# Minibinder contacts on a class II aldolase/adducin domain

This site asks a binder to cover hydrophobic side chains that lie among acidic and basic ones, across strands, loops and helices. Covering such a surface displaces water, which is costly for any charge left without a partner. The target is a class II aldolase/adducin N-terminal domain-containing protein from unclassified Thermoplasmatales, and the design is an 89-residue minibinder. All structures and binding effects here are computed predictions, not experimental findings.

Target sequence: MHRFNFKNFSFQTFYLSKEICNCPQIPEVLLTIKKLKTLDILKDILEISISMKYGKRILINARNTNFDEIKAVDFLEIVDYDPLKKVLLVMGIKEPLIETPIHWIIHHARDEVKAIIQINNKIFIEKFQKKLPITNKEYQSGTLEQAKEILFKLRNNKMVGIKNQGLLFVGNNLKEVEDLVINKFEELI

Starting binder: MDRREYRQLTRFQRLVLRAALQVRDPELYAFLFNYAKDRFDDRSFRILKRFLRERRPELFDRYLGKADEFFRNRRRVLRELFRIDFDDD

In silico complex, binder last:
């Protein structure tokens, strides 16, 4: 299936195979999601994307994930992305999130970034005003301009607020990033 | 074509080859071809080329020369677009 489902701007998604993802990293991601849901502020409004480098590919969750019953079908493996032609090459069943290209770009621009957690709720931008760097402009999600500012902010930080979208956290492994998220949200309690 | 050569490819490599044999969009074909050139070992890429030359000769001939130059410098192109330094090769 190669139908594209975008309203404002596009990347094209090409599926090398449409099979349920069988990445051994999936159980670790499920545990992180469960842990994040223990935070009262996230419990009922958790909308996230989590990605991890695995070999030469990237594991990431897909669109329309029920975070109360997340399953292997809710994951994709990113095989590659061409930022010039805006073509995303994946394996999996469901459609990729709009921010999927940004995760690929960050993982490839910063080799030390092996895990990303993005919390897609813009209400947290206001709550974290002055507590972490925030992008200067509102960008269309997935654009090179957005990627450039995110990468710039991440040179001296492991977290950034994406204006009108949410928060993004990076690290060398998923446990590190999970701890960053939990510690940062505990500052609001 | 030789089933023994096809079986020498990994399952993942066979997925890439089948996609390149089937896609209608020439830009997707070129993307898959150059992905394989960049990421497959030399033997697997030669096997892929032989299947593509046999089954899609017009696309194979059309894109072989153009794609090589562009994708050989993919890392340099990405650096220019993002204006950031990558680690050394």
């Amino acid at each position: 299936m190669h139908r594209f489902n975008f309203k404002n701007f596009s990347f094209q998604t090409f599926y090398l195979s449409k099979e349920i993802c069988n990445c051994p990293q999936i159980p670790e991601v499920l545990l992180t999601i469960k842990k994040l849901k223990t935070l009262d502020i996230l419990k009922d409004i958790l909308e996230i994307s989590i990605s991890m480098k695995y070999g030469k590919r990237i594991l990431i969750n897909a669109r329309n994930t029920n975070f109360d019953e997340i399953k292997a079908v809710d994951f994709l493996e990113i095989v590659d992305y061409d930022p010039l032609k805006k073509v995303l090459l994946v394996m999996g069943i469901k459609e990729p999130l709009i921010e999927t290209p940004i995760h690929w770009i960050i993982h490839h621009a910063r080799d030390e970034v092996k895990a990303i957690i993005q919390i897609n709720n813009k209400i947290f931008i206001e709550k974290f005003q002055k507590k972490l760097p925030i992008t200067n402009k509102e960008y269309q999600s997935g654009t090179l301009e957005q990627a450039k500012e995110i990468l710039f902010k991440l040179r001296n930080n492991k977290m950034v607020g994406i204006k009108n979208q949410g928060l993004l956290f990076v690290g060398n492994n998923l446990k590190e990033v999970e701890d960053l998220v939990i510690n940062k949200f505990e500052e609001l309690i | 074509m030789d089933r023994r050569e096809y079986r020498q490819l990994t399952r993942f490599q066979r997925l890439v080859l089948r996609a390149a044999l089937q896609v209608r969009d020439p830009e997707l074909y070129a993307f898959l071809f150059n992905y394989a050139k960049d990421r497959f070992d030399d033997r697997s890429f030669r096997i892929l080329k032989r299947f593509l030359r046999e089954r899609r000769p017009e696309l194979f001939d059309r894109y072989l020369g153009k794609a090589d130059e562009f994708f050989r410098n993919r890392r340099r192109v990405l650096r220019e677009l993002f204006r950031i330094d990558f680690d050394d090769d």

Each mutant is made from the best design so far, called the parent, and compared with it. Changes always refer to binder residues.

## The strand face and neighbouring helices

The binder bearing Y35W/V77K is predicted to underperform the parent. W35 keeps the tyrosine's packing on target V79 and D80, reaches L89 and hydrogen-bonds to D80, while K77 lies against target L84 as the valine does. These contacts do not explain the decline, and neither change is tested alone.

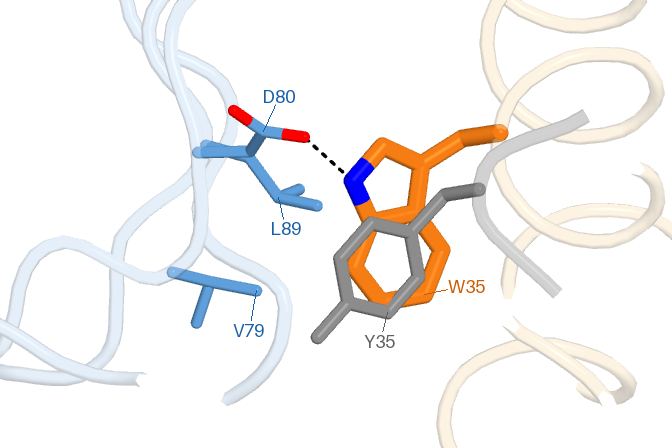
Y35W beside target V79, D80 and L89, with the old side chain gray, the new one orange and target residues blue. In every panel, a dashed line is a polar contact in that particular model; the description keeps to bonds found in a majority of the models.

If F12K is made, binding is expected to be poorer. On binder helix 2, F12 covers target L16, R57, V79 and M91. Lysine trades that packing for a salt bridge to target E77, apparently a poor exchange in this background.

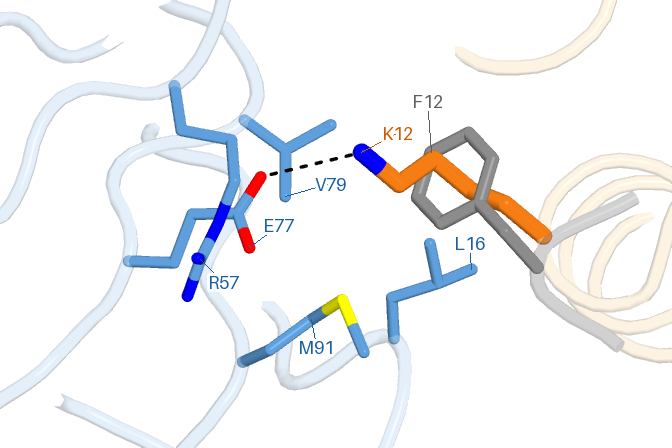
F12K with target L16, R57, E77, V79 and M91.

F82E raises the predicted affinity. On binder helix 5, the phenylalanine rests on target I105 and L144, whereas the glutamate sits against A109. Binder V77 picks up target P83 and L144, and binder L78 leaves P83, so the benefit may come from the helix settling differently. F82E is carried forward.

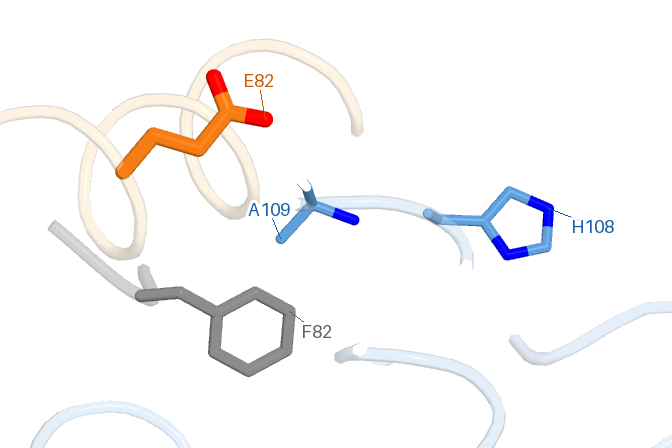
F82E near target H108 and A109, with the old binder laid onto the new pose.

## Around target D80 and the adjoining strands

The R74F mutant falls far below the new parent in the prediction. Binder R74 forms a salt bridge with target D80, hydrogen-bonds to the backbone of Y81 and leans on W104. Phenylalanine can make neither polar interaction, which may be why no reliable bound arrangement emerges.

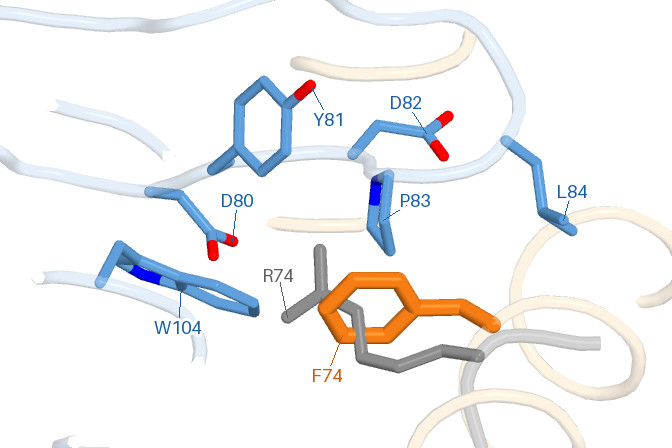
R74F with target D80, Y81 and W104.

With Y35K/F70H, predicted binding is much poorer. K35 replaces aromatic packing on target V79 and D80 with a hydrogen bond to the V79 backbone and a salt bridge to D80, against which it still lies. Binder F70 only grazes target D82, while H70 hydrogen-bonds to it and also meets L84 and K85. The new polar contacts may not repay the cost of shedding water, but the changes cannot be judged separately.

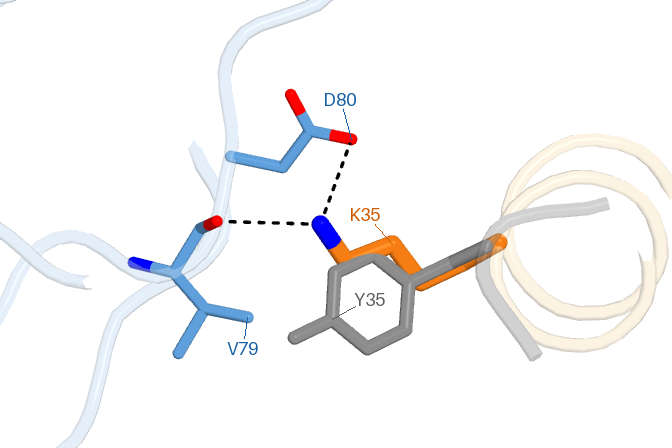
Y35K beside target V79 and D80.

F12Q sharply lowers the modelled affinity. Glutamine gives up the ring's packing on target L16, V79 and M91 for a hydrogen bond to R57. That seems too little compensation, even with new salt bridges elsewhere.

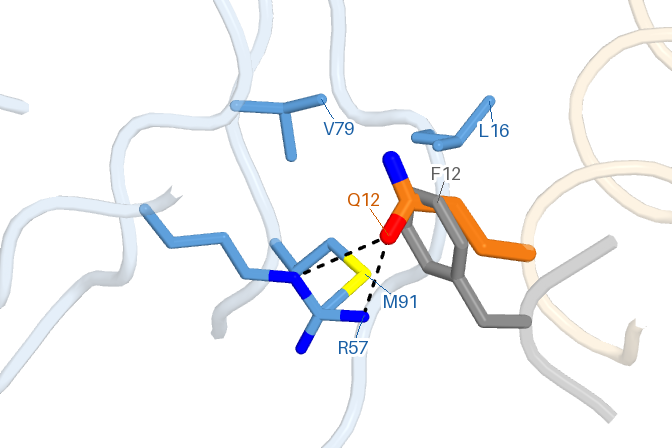
F12Q with target L16, R57, V79 and M91.

## The flanking lysines and hydrophobic patches

The binder carrying E27D is computed to do worse than the parent. Both acids form a salt bridge from binder helix 3 to target K85, and the aspartate also packs against it. Its shorter reach might constrain the pairing, but the contacts show no clear cause.

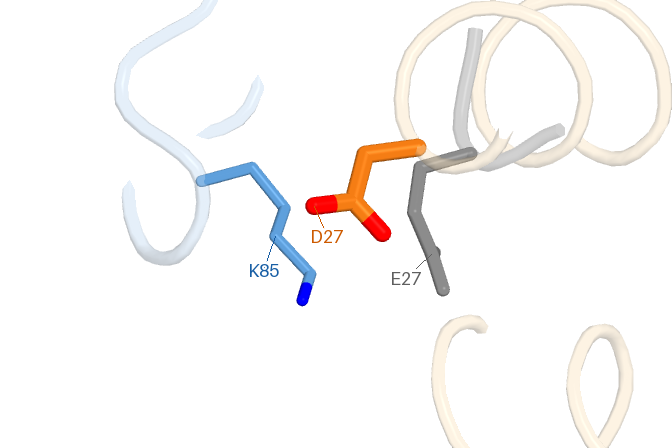
E27D beside target K85.

If V16Y/R39S is introduced, binding is expected to be far weaker. In the parent, V16 sits on target L16, and R39 just brushes target K56 and H108. The mutant cannot be placed on the target with confidence. Crowding by the larger tyrosine is plausible, though the serine may also contribute.

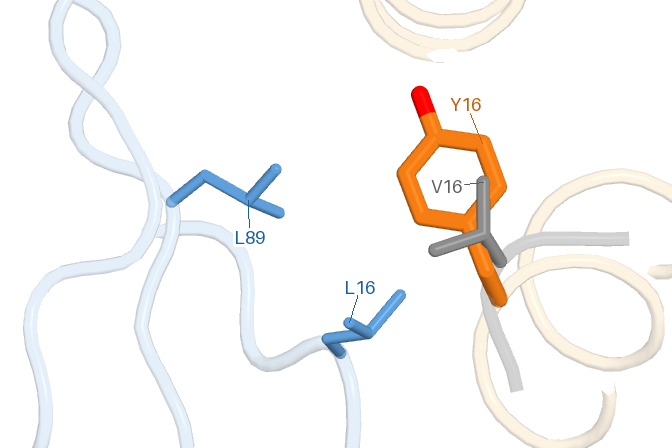
V16Y with target L16 and L89.

R39E lowers the predicted affinity. Glutamate turns a glancing approach to target K56 into a salt bridge, and binder D85 gains one with target R110. The contacts leave the loss unexplained, a reminder that pairing opposite charges does not guarantee improvement.

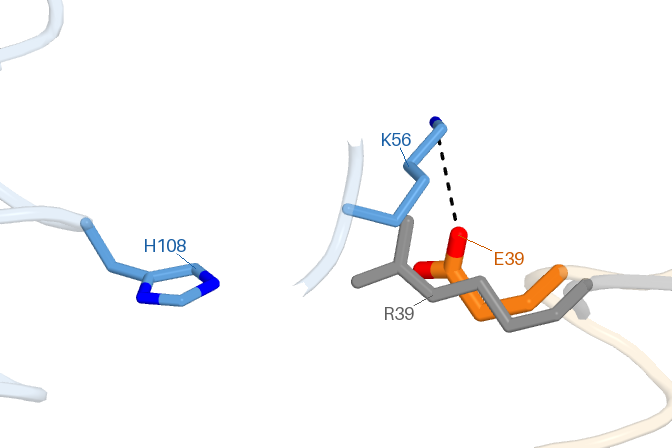
R39E with target K56 and H108.

The binder bearing L32F/V77R is predicted to trail the parent by a wide margin. Parent L32 nestles against target F14 and L89, and parent V77 against target P83, L84 and L144. The mutant has no dependable binding geometry. Extra bulk at either hydrophobic patch, or the arginine's charge, could be responsible.

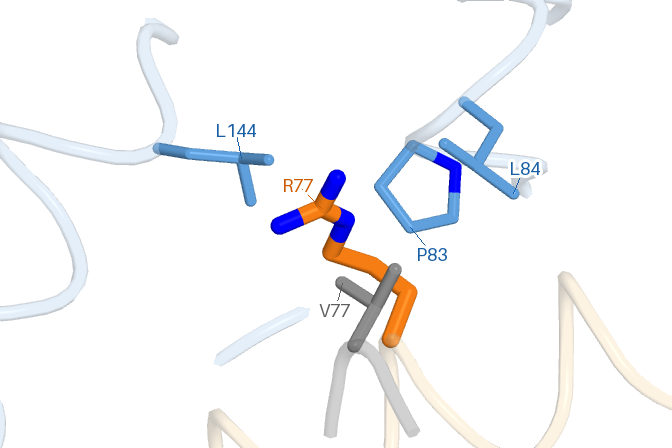
V77R with target P83, L84 and L144.

## The acidic strand residues and the binder loop

With R74Y/F86D, binding is expected to be much poorer. Y74 hydrogen-bonds to target D80 and the Y81 backbone and contacts D82 and P83, but cannot form the salt bridge. Binder D86 loses the phenylalanine's packing on target F152 and scarcely reaches R155. The result fits a need for positive charge at binder position 74, although the lost ring at 86 may matter too.

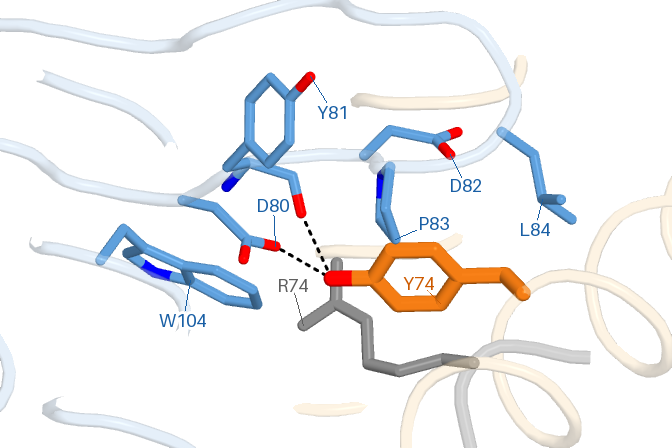
R74Y with target D80, Y81, D82 and P83.

F12K/A30L raises the computed affinity. K12 again exchanges hydrophobic packing for a salt bridge to target E77, while binder position 30 makes no lasting target contact as either alanine or leucine. Elsewhere, binder D25 pairs with target R3, binder L28 rests against that arginine, and binder F70 meets target K85.

F12K alone is unfavorable in the starting design, so the difference may lie in A30L, the inherited F82E, or both. Leucine could steady helix 3 within the binder, but no mutant isolates it. Both changes join F82E in the parent.

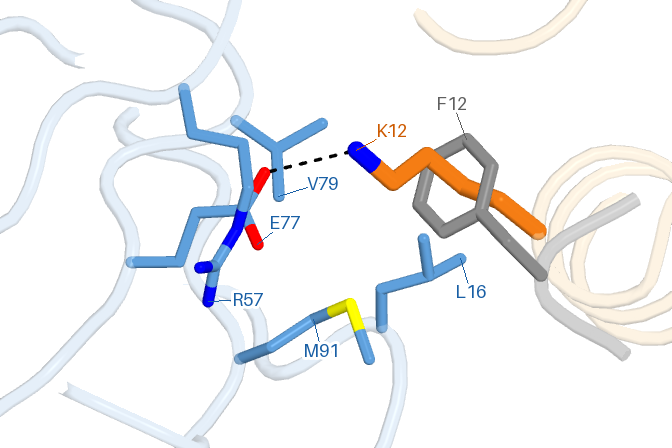
F12K with target L16, R57, E77, V79 and M91.

The V23T mutant is predicted to perform like this parent. Neither side chain at this binder loop position stays in touch with the target, which probably explains why a hydroxyl is tolerated. The change is not kept.

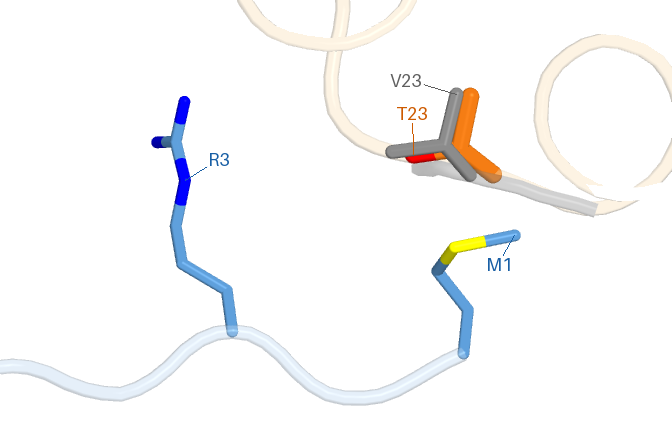
V23T with target M1 and R3.

If V23T/R74F is made, modelled binding is far poorer. The arginine's links to target D80 and Y81 are removed, and the binder's placement becomes uncertain. Since V23T alone is about neutral, R74F is the likely cause.

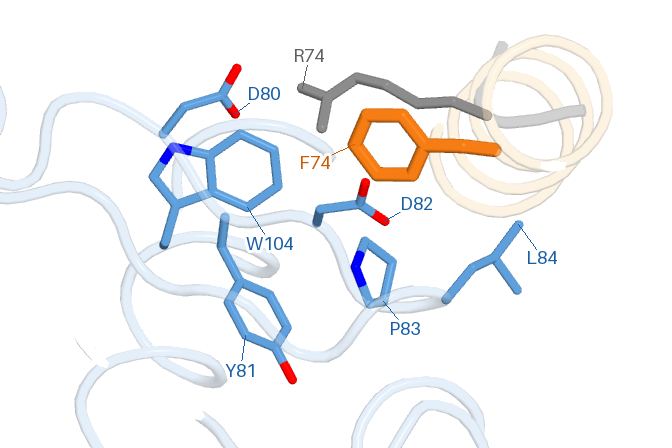
R74F amid target D80 through L84 and W104.

R74F by itself greatly lowers the predicted affinity of the same parent, again with no trustworthy bound structure. The loss therefore does not require V23T, supporting the inference that the arginine's bonds to target D80 and Y81 anchor the binder.

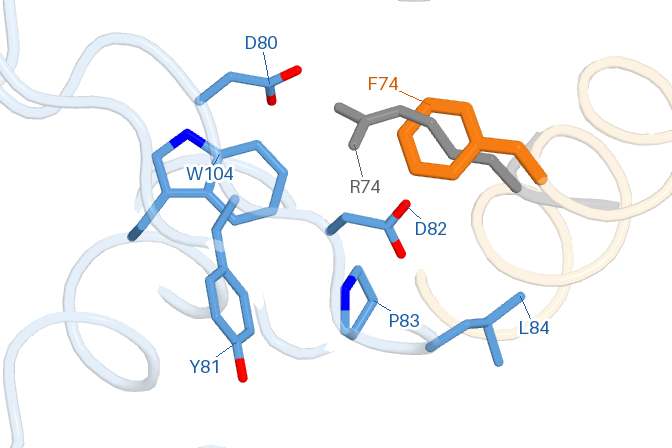
R74F near target D80, Y81 and W104.

The binder bearing R24D matches the parent in the prediction. This loop position has no persistent target contact before or after, so reversing its charge appears to matter little. The parent keeps R24.

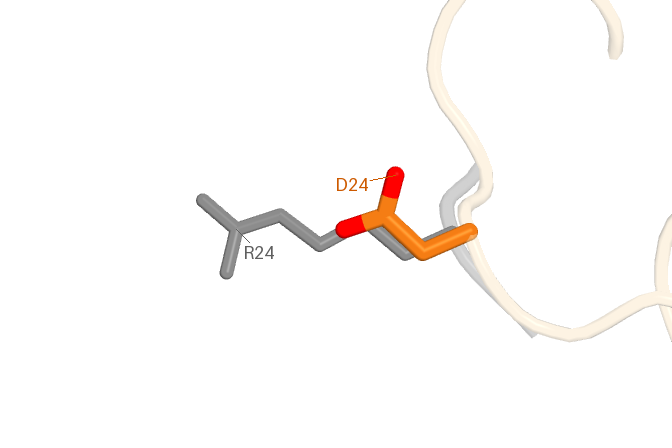
R24D, with no target residue close enough to be drawn.

## The basic edge facing binder helix 5

With D85N, binding is expected to be comparable. Binder D85 forms a salt bridge with target R110 but also lies near the like-charged E112. Asparagine still rests on R110, and binder D89 gains a salt bridge to target R155. Lost attraction and relieved repulsion may roughly cancel, and the change is not adopted.

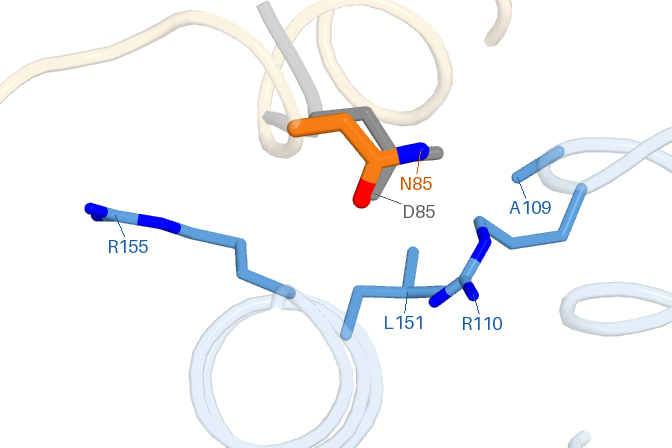
D85N with target A109, R110, L151 and R155.

E80M/E82D sharply reduces the computed affinity. Binder E80 only skims target K148, and methionine finds no steady partner. Binder E82 lightly touches target A109, whereas the aspartate meets target R110 and makes a backbone hydrogen bond with R155. The contacts of binder D25 and L28 with target R3, and of binder F70 with target K85, disappear. This suggests a wider shift that cannot be assigned to either change.

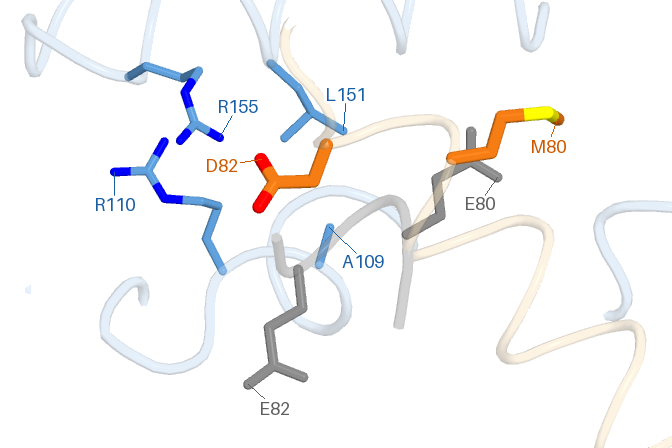
E80M/E82D with target A109, R110, L151 and R155, the old binder laid onto the new pose.

## The whole interface

The best design carries F12K/A30L/F82E. It is predicted to bind far better than the start, and its interface is modelled with confidence.

Final binder: MDRREYRQLTRKQRLVLRAALQVRDPELYLFLFNYAKDRFDDRSFRILKRFLRERRPELFDRYLGKADEFFRNRRRVLRELERIDFDDD

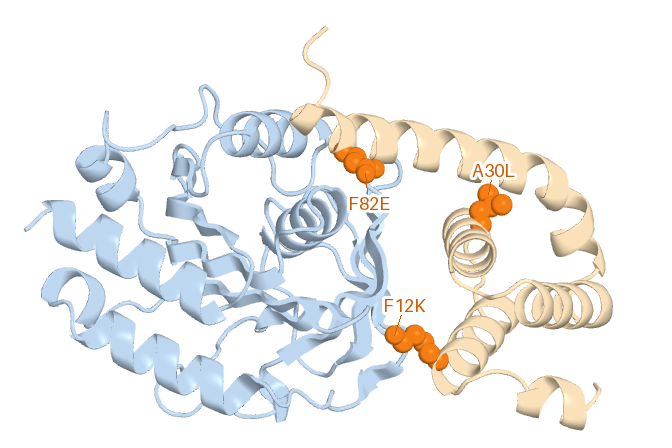
The final complex, with the target pale blue, the binder pale orange and side chains that differ from the start as orange spheres.

The predictions most clearly favor arginine at binder position 74, engaging target D80 and the Y81 backbone. Every mutant with an aromatic residue there fares far worse.

On the strands, the favored design lays binder L15, V16, A19, L28, F31, L32 and Y35 over target F14, L16, V79, V87 and L89. Binder V77, L78, L81 and I84 extend this hydrophobic cover to the neighbouring loop and helices. Mutants that enlarge binder position 16 or 32, replace Y35 or put a positive charge at 77 all lose ground, though each carries a second change.

Around that packing, the favored salt bridges join binder R11, K12, D25 and E27 to target E19, E77, R3 and K85, respectively. Glutamate is preferred to aspartate at binder position 27 and to phenylalanine at 82, while K12 is favored only alongside L30 and E82. Binder positions 23, 24 and 85 tolerate the substitutions tried. The predictions argue against glutamine at 12, glutamate at 39 and, more broadly, assuming that a new polar contact will make up for lost packing.